Client: The target is a putative PIN-family toxin component of a toxin-antitoxin system, from the Microgenomates group, and the binder is a nanobody.
Target sequence: MKKVFLDSSVLVAASASLTGASAYILGLCREKKIKGYISIDVINESRKNIFLKLNKKAQKRFIVFKKLANLIIVSPPNKGLIHISAKVINIKDAPILAAAIESKADFLVSLDRKDFLRPKVLEFAKPLKIILPGVFVMKYLR
Starting nanobody: QVQLVESGGGLVQAEGSLRLSCLVSGDIFDLYAMGWYRQAPGKQREFVARIYGNDLPGYADSVRGRFTISKDNSKKTLYLQMGSLQPEDTAVYYCRLLLENDYWGQGTQVTVSS

Co-folded model of the target and the binder:
């Protein structure tokens, strides 16, 4: 069973639209076909963006996903790993990258090409694979 | 001023084992983020294993189950126990320490004969 850590961008995208790869991945988590991991930082960032920027329907979807998608909330990451992660990624994203690495997930799924999908971040995260939702679905599911 | 010196490489027959060591010398306070990389002739350097802290190891798929990374902070030494060696494991193996700067050793040659 594949283990996936979900970035806030995935929760936001899934809340905005049920027809994309992000919503599909959360559906697989709900069906226990993959194991989904998040951190408190992911939850807080997702809630902030969804409730400030998206409509009531998206807000309701977020609440439903949190309740029914069987997401595992990981422990806060080691501060040493956060510090080292900040050498390769923006300091605001370092706790999320560190949490993903400590979760022992196989993948970190993110839509943030600008920060998470940079070559130096990809190298640092190994063996954790950082991947777009659509690419994850096409390449590693089915 | 900080130096990483690999040792323990050599010639070994297929299915054999080797233990690589990497001694960190110089004025260093933090060994938190260390790893092993390798470079075969004509190929780019590739990730083998890393360890963050003493208890968060990670391995490339090609070595998982055959190699074990460990670290002894009191001896300032990183280890790579390599088992079930195959000819495709033949490479120069490099030790890495990530701090403020990214430090690399000079490498140790591992040659696996068929």
């Amino acid at each position: 069973m594949k283990k996936v850590f979900l970035d806030s961008s995935v929760l936001v995208a899934a809340s905005a639209s049920l027809t994309g790869a992000s919503a599909y991945i959360l559906g697989l988590c709900r069906e226990k076909k993959i194991k989904g991991y998040i951190s408190i930082d992911v939850i807080n960032e997702s809630r902030k963006n969804i409730f400030l920027k998206l409509n009531k329907k998206a807000q309701k979807r977020f609440i439903v996903f949190k309740k029914l998608a069987n997401l595992i909330i990981v422990s806060p990451p080691n501060k040493g790993l956060i510090h080292i992660s900040a050498k390769v990624i923006n300091i605001k994203d370092a706790p999320i990258l560190a949490a993903a690495i400590e979760s022992k997930a196989d993948f970190l799924v993110s839509l943030d090409r600008k920060d998470f999908l940079r070559p130096k971040v990809l190298e640092f995260a190994k063996p954790l694979k950082i991947i777009l939702p659509g690419v994850f679905v096409m390449k590693y599911l089915r | 001023q900080v130096q990483l010196v690999e040792s323990g490489g050599g010639l070994v027959q297929a299915e054999g084992s080797l233990r690589l060591s990497c001694l960190v010398s110089g004025d260093i306070f933090d060994l938190y983020a260390m790893g092993w990389y390798r470079q075969a002739p004509g190929k780019q350097r590739e990730f083998v294993a890393r360890i963050y802290g003493n208890d968060l190891p990670g391995y490339a798929d090609s070595v998982r189950g055959r190699f074990t990374i460990s670290k002894d902070n009191s001896k300032k030494t990183l280890y790579l126990q390599m088992g079930s060696l195959q000819p495709e494991d033949t490479a120069v193996y490099y030790c890495r320490l990530l701090l403020e700067n990214d430090y690399w050793g000079q490498g140790t040659q591992v040659t696996v004969s068929s």
Every structure and every binding effect discussed here is computed, not measured. Numbering runs sequentially along each chain. Design 1 makes two mutations in the starting nanobody, the first incumbent: Leu56 to Ser in CDR2 and Leu98 to Arg in CDR3. Leu56 packs against the target's Glu102 and Lys104, and Leu98 against its Ile84 and Phe124. Would one anticipate this variant to bind the target less well than the incumbent?

Consultant: Yes, the variant is predicted to bind far less well. The model cannot place either new side chain with confidence. Both mutations swap a greasy side chain for a polar or charged one, which probably costs packing, but the pair cannot show which swap matters more.

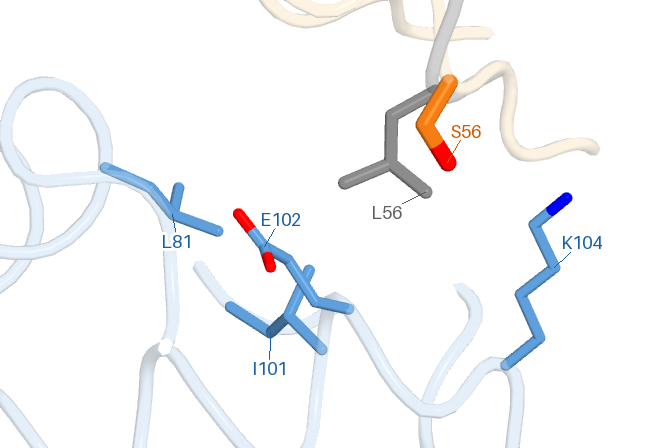
Leu56 to Ser from design 1, laid onto the earlier design's pose: old side chain gray, new one orange, target residues Leu81, Ile101, Glu102 and Lys104 blue. Dashes in these pictures mark polar contacts in a single prediction; the description keeps to bonds found in a majority of the models.

Client: Design 2 goes back to the starting nanobody and changes Arg96 to Lys in CDR3. Arg96 has no steady contact with the target. Could this mutation boost the binder's predicted affinity?

Consultant: No, it is predicted to lower it. Lys96 makes no steady contact either, but its neighbors rearrange in the model. The binder's Leu98 loses its packing on the target's Ile84 and Phe124, and Glu100 loses its salt bridge with Lys87. Asp30 picks up a salt bridge with Lys87, while Tyr32 and Leu99 now pack on Ile84. The positive charge at 96 is kept, so the effect is probably indirect.

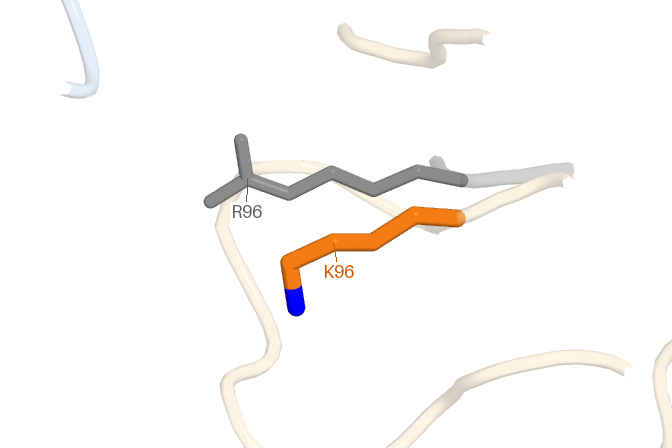
Arg96 to Lys, with no target residue close enough to be drawn.

Client: Design 3 changes Arg50 to Leu in CDR2. The Arg50 side chain hydrogen-bonds to the backbone of the target's Lys126. True or false: with this mutation, the binder is no longer predicted to bind as well as the incumbent?

Consultant: True; it is predicted to bind far less well. No trustworthy placement emerges for Leu50. A likely reason is that leucine's side chain cannot hydrogen-bond, so the link to Lys126 has no replacement.

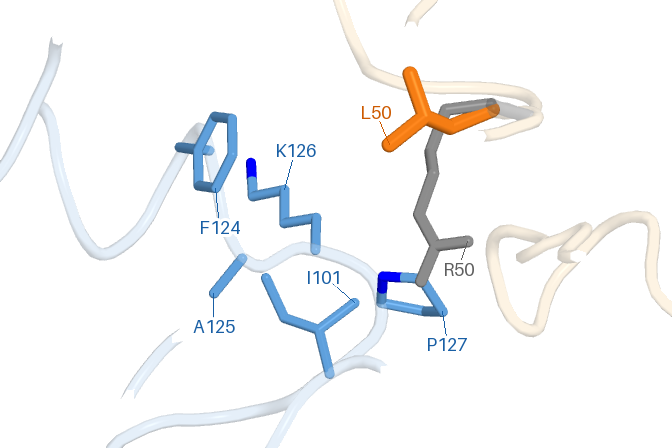
Arg50 to Leu, laid onto the earlier design's pose, with the target's Ile101, Phe124, Ala125, Lys126 and Pro127.

Client: Design 4 changes Tyr52 to Met, also in CDR2. Tyr52 packs on the target's Leu81, Ile101 and Phe124, and its side chain hydrogen-bonds to the backbone of Phe124. Does the mutation impair predicted binding?

Consultant: Yes, binding is predicted to be badly impaired, and the model is unsure where Met52 sits. Methionine is greasy enough for this part of the target, but it has neither the aromatic ring nor the hydroxyl of tyrosine. Losing one or both is the probable cause.

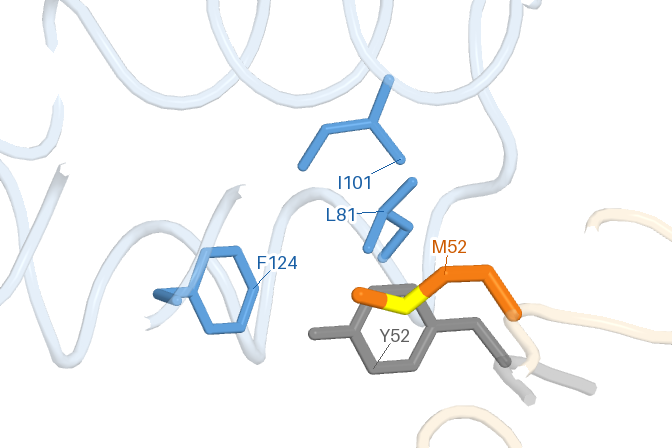
Tyr52 to Met, with the target's Leu81, Ile101 and Phe124.

Client: Design 5 changes Tyr59 to Phe, at the end of CDR2. Tyr59 only grazes the target's Pro127. Is the predicted effect on affinity positive, negative or null?

Consultant: Positive, according to the prediction. Phe59 keeps the same marginal contact with Pro127, so the contacts don't explain the gain. The mutation removes just a hydroxyl, and that group may simply not be needed beside a proline. Tyr59 to Phe is carried forward, and this design becomes the incumbent.

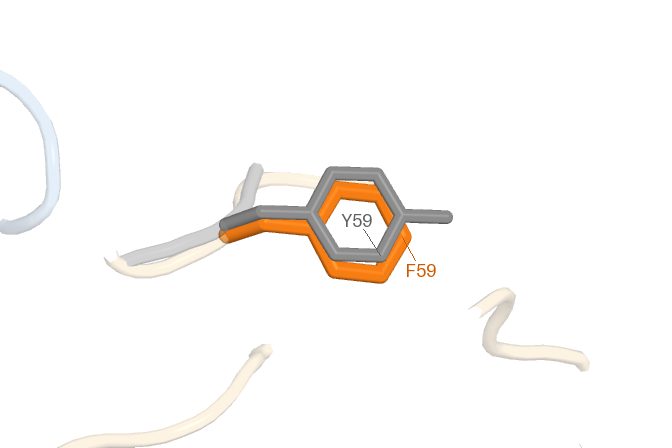
Tyr59 to Phe, with no target residue close enough to be drawn.

Client: Design 6 adds Leu31 to Ile, in CDR1, to that incumbent. Leu31 has no steady contact with the target. Would one anticipate the variant to bind less well than the incumbent?

Consultant: Yes, it is predicted to bind less well. Ile31 doesn't settle against the target either. Elsewhere, the binder's Arg96 gains a salt bridge with the target's Glu123, and Leu99 packs on Ile84 and Phe124, while Leu98 lets go of Phe124. That tally looks favorable, so the contacts leave the drop unexplained.

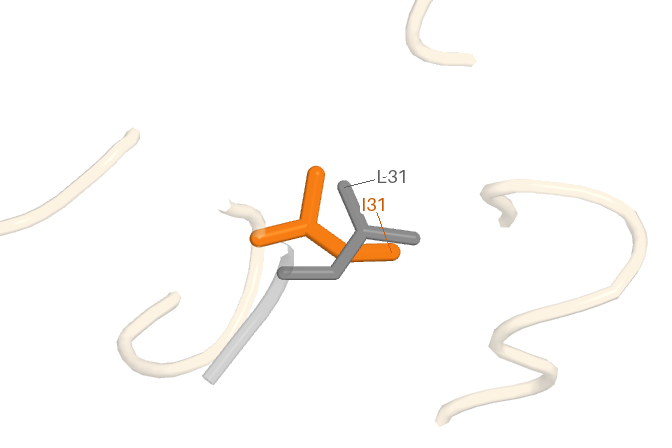
Leu31 to Ile, with no target residue close enough to be drawn.

Client: Design 7 leaves Leu31 alone and changes Leu99 to Gln in CDR3. In the incumbent, Leu99 makes only slight contact with the target's Lys87. Could this mutation strengthen predicted binding?

Consultant: No, it is predicted to hurt binding by a wide margin. Gln99 has no reliable position in the model. Trading a greasy side chain for a polar one seems costly here, even though the leucine's own contact is slight.

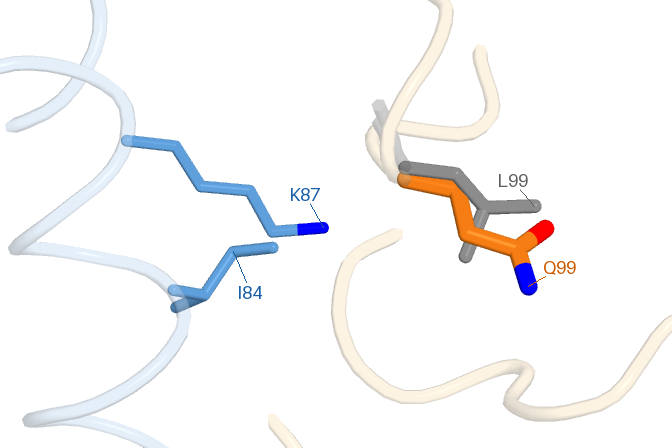
Leu99 to Gln, laid onto the earlier design's pose, with the target's Ile84 and Lys87.

Client: Design 8 combines Leu31 to Ile with Tyr52 to Arg. Leu31 still has no steady contact, and Tyr52 still packs on the target's Leu81, Ile101 and Phe124 and hydrogen-bonds to the Phe124 backbone. True or false: the binder is no longer predicted to bind as well as the incumbent?

Consultant: True; it is expected to bind far less well, with neither new residue confidently placed. Leu31 to Ile alone, on this same incumbent, gives a smaller predicted drop, so Arg52 probably adds harm. A charged side chain is a poor match for the greasy surface that Tyr52 covers.

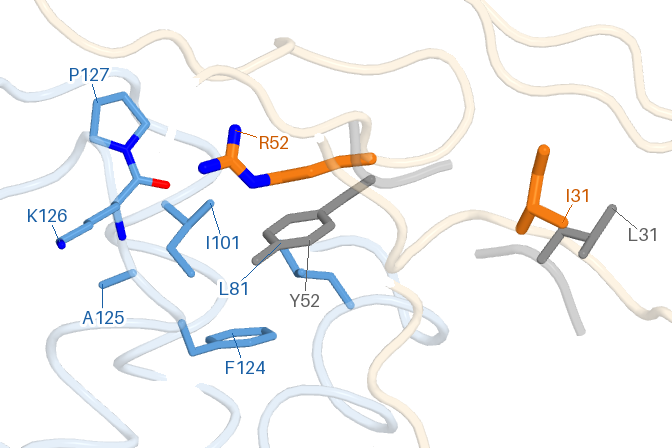
Tyr52 to Arg and Leu31 to Ile, laid onto the earlier design's pose, with the target's Leu81, Ile101, Phe124, Ala125, Lys126 and Pro127.

Client: Design 9 combines Leu56 to Ile with Leu99 to Ser. Leu56 now packs on the target's Glu102 only, and Leu99 still just brushes Lys87. Do these mutations impair predicted binding?

Consultant: Yes, severe impairment is predicted, and the whole binder shifts in the model. Ile56 packs on the target's Leu81, and the backbone of Ser99 hydrogen-bonds to Lys120. Meanwhile the binder's Tyr32 gives up its hydrogen bonds to Asn78 and the Leu81 backbone. Those losses may contribute, but the two mutations cannot be separated.

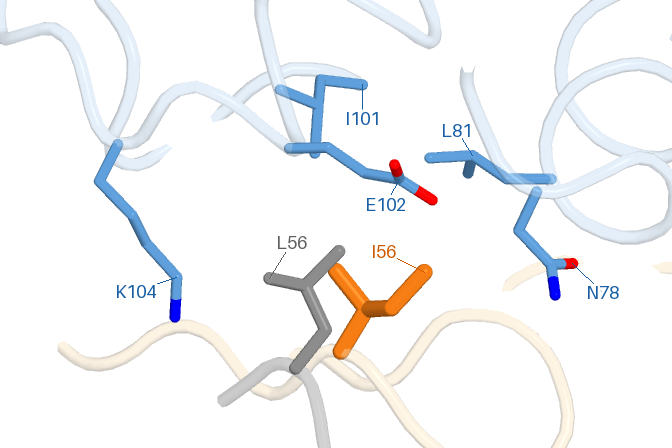
Leu56 to Ile from design 9, with the target's Asn78, Leu81, Ile101, Glu102 and Lys104.

Client: Design 10 changes Tyr32 to Leu in CDR1. Tyr32 packs on the target's Gly80, Leu81 and Ile84, and its side chain hydrogen-bonds to Asn78 and to the Leu81 backbone. Is the predicted effect on affinity positive, negative or null?

Consultant: Positive, by prediction. Leu32 keeps only the packing on Ile84, so its own contacts don't account for the gain. The binder's Leu99 now packs on the target's Lys87 and Phe124, which may help, although Leu56 loses Glu102 and Leu98 loses Phe124. The incumbent now carries Tyr32 to Leu and Tyr59 to Phe.

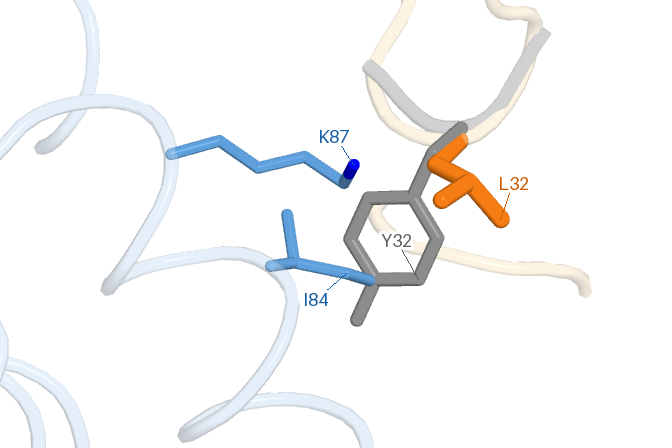
Tyr32 to Leu, with the old binder laid onto the new pose and the target's Ile84 and Lys87.

Client: Design 11 changes that Leu32 to Val. Leu32 packs on the target's Ile84. Would one anticipate the variant to bind less well than the incumbent?

Consultant: Yes, it is predicted to bind much less well, and the model has no firm position for Val32. Valine is just as greasy but shorter, so it may fall short of Ile84.

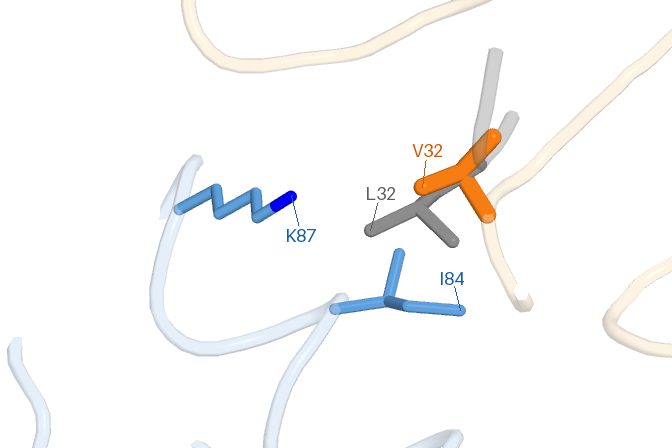
Leu32 to Val, with the target's Ile84 and Lys87.

Client: Design 12 changes Leu32 to Trp instead, at the same contact with the target's Ile84. Could the mutation boost predicted affinity?

Consultant: No, it is predicted to lower affinity strongly. Trp32 packs on the target's Gly80 and Leu81 as well as Ile84. The binder's Leu56 also regains Glu102, and Asp61 forms a salt bridge with Lys129. Against that, Leu99 loses its packing on Lys87. The bulk of tryptophan may disturb that neighbor, but the contact list alone doesn't predict so large a drop.

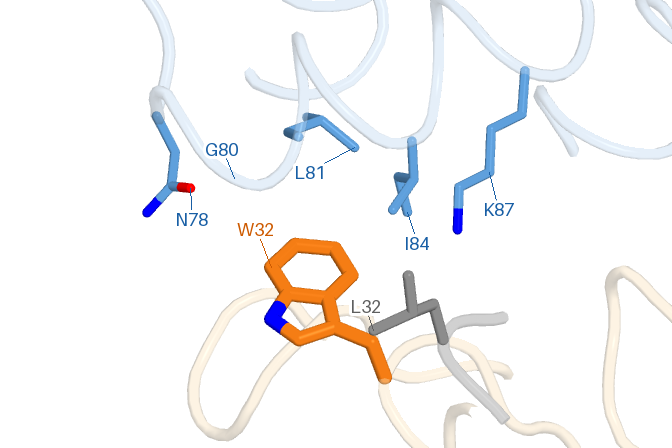
Leu32 to Trp, with the target's Asn78, Gly80, Leu81, Ile84 and Lys87.

Client: Design 13 keeps Leu32 and changes Gly58 to Lys in CDR2. Gly58 makes only faint contact with the target's Pro127. True or false: the binder is no longer predicted to bind as well as the incumbent?

Consultant: True; it is predicted to bind far less well. Yet Lys58 packs on the target's Ile101 and Pro127, and its side chain hydrogen-bonds to the Ile101 backbone. The binder's Arg50 gains hydrogen bonds to the backbones of Glu123 and Phe124, and the Glu100 backbone gains one to Lys120. The one listed loss is Leu99's packing on Phe124. The contacts don't explain the result; a long, charged side chain in place of glycine may carry costs they miss.

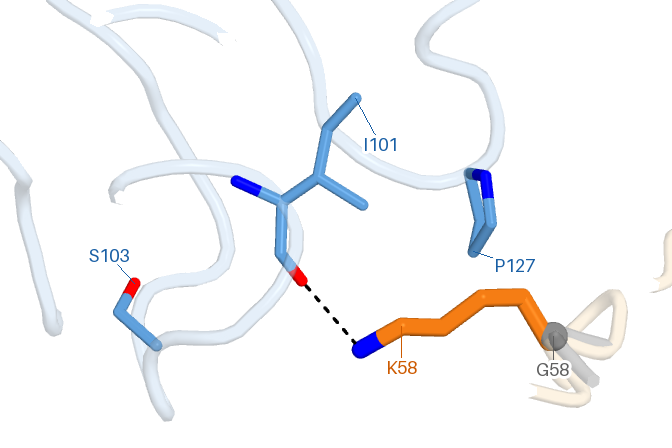
Gly58 to Lys, with the target's Ile101, Ser103 and Pro127.

Client: Design 14 returns to position 32, changing Leu32 to Phe. The leucine's contact is still the target's Ile84. Does this impair predicted binding?

Consultant: Yes, binding is predicted to be impaired, though less severely than with Trp32. Phe32 packs on the target's Gly80, Leu81 and Ile84. The binder's Leu56 regains Glu102, Asp61 regains Lys129 and Leu98 regains Phe124, but Leu99 loses both Lys87 and Phe124. As with tryptophan, the added aromatic bulk may come at Leu99's expense.

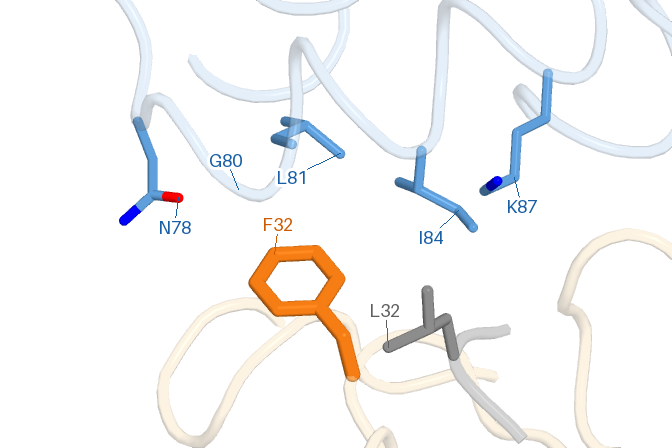
Leu32 to Phe, with the target's Asn78, Gly80, Leu81, Ile84 and Lys87.

Client: Design 15 combines Leu32 to Trp with Leu99 to Gln. Leu32 packs on the target's Ile84, and Leu99 on Lys87 and Phe124. Is the predicted effect on affinity positive, negative or null?

Consultant: Negative, and strongly so in the prediction. Trp32 packs on the target's Asn78, Gly80 and Leu81 but not Ile84, and Gln99 holds no steady contact. Each mutation is also predicted to be very harmful on its own, Gln99 in the earlier Tyr32 background, so the result is consistent, but the shares cannot be divided.

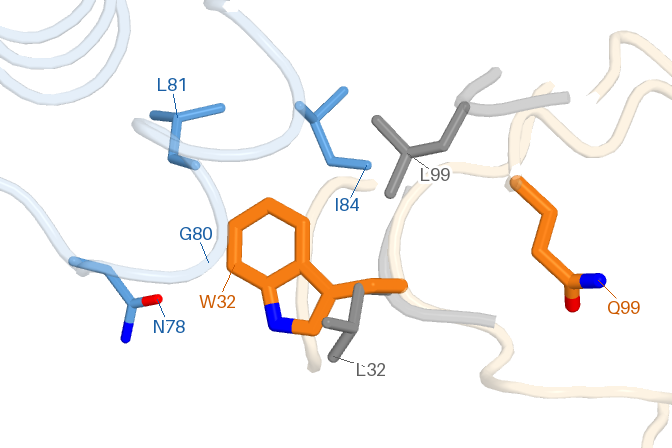
Leu32 to Trp and Leu99 to Gln, with the old binder laid onto the new pose and the target's Asn78, Gly80, Leu81 and Ile84.

Client: Design 16 combines Leu32 to Ser with Arg96 to Lys. Leu32 packs on the target's Ile84, and Arg96 barely reaches Glu123. Would one anticipate the variant to bind less well than the incumbent?

Consultant: No; it is predicted to bind better. Ser32 still packs on Ile84 and adds a hydrogen bond to the target's Lys87, while Lys96 has no steady contact. The small, polar serine plausibly suits a spot beside a lysine. Still, neither mutation is isolated here, and Arg96 to Lys alone is predicted to hurt the starting nanobody. The incumbent now carries Ser32, Phe59 and Lys96.

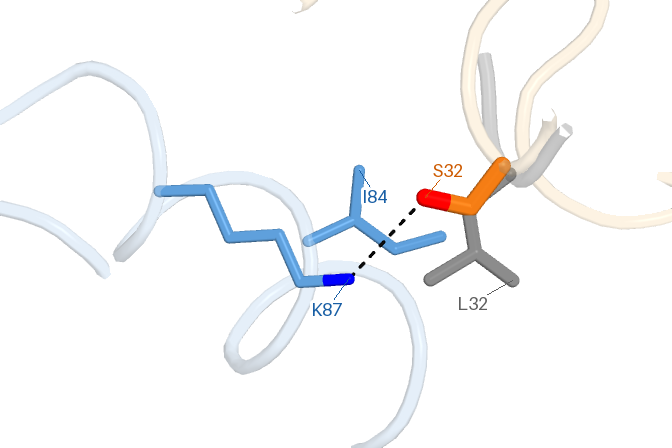
Leu32 to Ser from design 16, with the target's Ile84 and Lys87.

Client: Design 17 changes Leu56 to Thr in CDR2. In this incumbent, Leu56 packs on the target's Asn78. Could the mutation improve predicted affinity?

Consultant: No, it is predicted to lower affinity. Thr56 has no steady contact with the target. Threonine is smaller and more polar than leucine, which probably explains the lost packing.

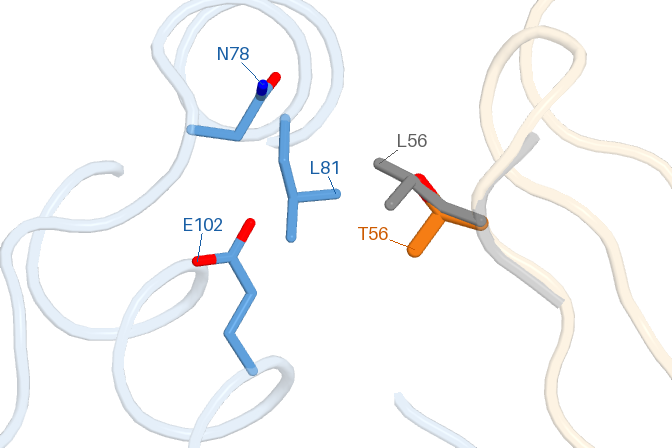
Leu56 to Thr, with the target's Asn78, Leu81 and Glu102.

Client: Design 18 combines Ser32 to Trp with Leu56 to Thr. Ser32 packs on the target's Ile84 and hydrogen-bonds to Lys87, and Leu56 packs on Asn78. True or false: the binder is no longer predicted to bind as well as the incumbent?

Consultant: True; it is predicted to bind far less well, and neither new side chain is placed with confidence. Leu56 to Thr alone gives a smaller predicted drop, so Trp32 probably adds to the damage, in line with its poor showing in place of Leu32.

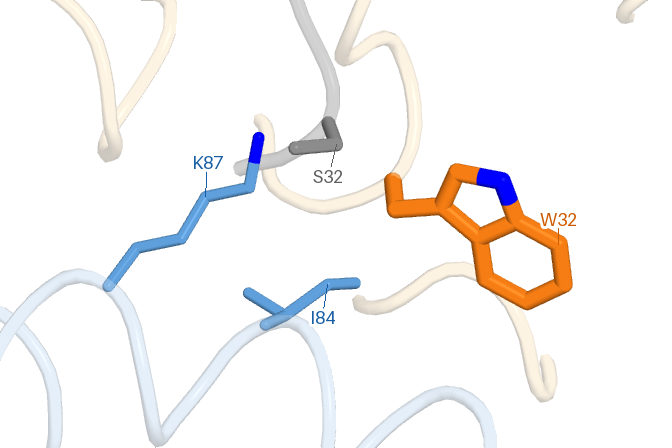
Ser32 to Trp from design 18, with the target's Ile84 and Lys87.

Client: Which design finishes as the overall best?

Consultant: Design 16, with Tyr32 to Ser, Tyr59 to Phe and Arg96 to Lys. It is predicted to bind far better than the starting nanobody.
Final sequence: QVQLVESGGGLVQAEGSLRLSCLVSGDIFDLSAMGWYRQAPGKQREFVARIYGNDLPGFADSVRGRFTISKDNSKKTLYLQMGSLQPEDTAVYYCKLLLENDYWGQGTQVTVSS

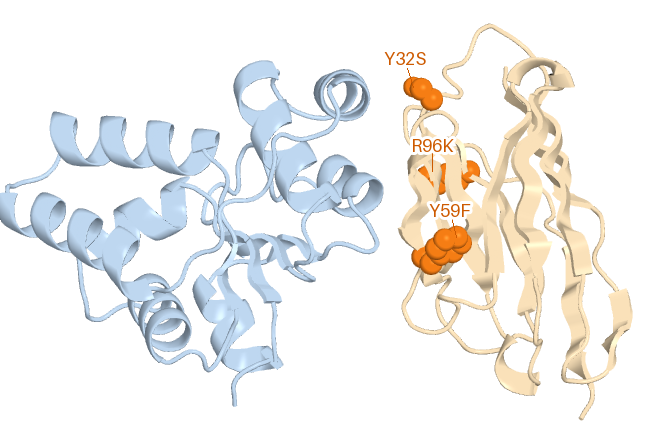
The whole final complex, target pale blue and binder pale orange, with the side chains that differ from the start as orange spheres.

Client: What does this target want from a binder?

Consultant: The predictions favor a greasy, aromatic center with polar contacts around it. At the center is Tyr52, against the target's Leu81, Ile101 and Phe124. Met does badly there alone and Arg does badly alongside another mutation, so an aromatic side chain that can also hydrogen-bond looks best. Arg50 should stay able to hydrogen-bond to the Lys126 backbone; Leu cannot.

Position 99 favors a greasy side chain against Lys87 and Phe124. Gln is predicted to be very harmful there, and Ser appears only in a pair that also fares badly. Position 56 favors Leu: Thr alone is predicted to weaken the interaction, while Ser and Ile are tested only in combinations.

Position 32, beside Ile84 and Lys87, is the subtlest. Leu is favored over Tyr, Phe, Trp and Val, and Ser does better still, though only together with Lys96. Bulky aromatics are best avoided there, even when they add contacts. Lys96 itself stays uncertain, since it looks harmful alone in the starting nanobody.

Away from the main contacts, the predictions favor Phe at 59, Leu at 31 and Gly rather than Lys at 58. The final model also has Asp30 in a salt bridge with the target's Lys87, Tyr37 against Glu123 and Phe47 on Lys126 and Pro127. No mutation tests those three, so keeping them is a cautious choice, not a demonstrated need. The broader lesson is that more contacts don't guarantee a better predicted affinity: Lys58 and Trp32 both gain them and still fare far worse.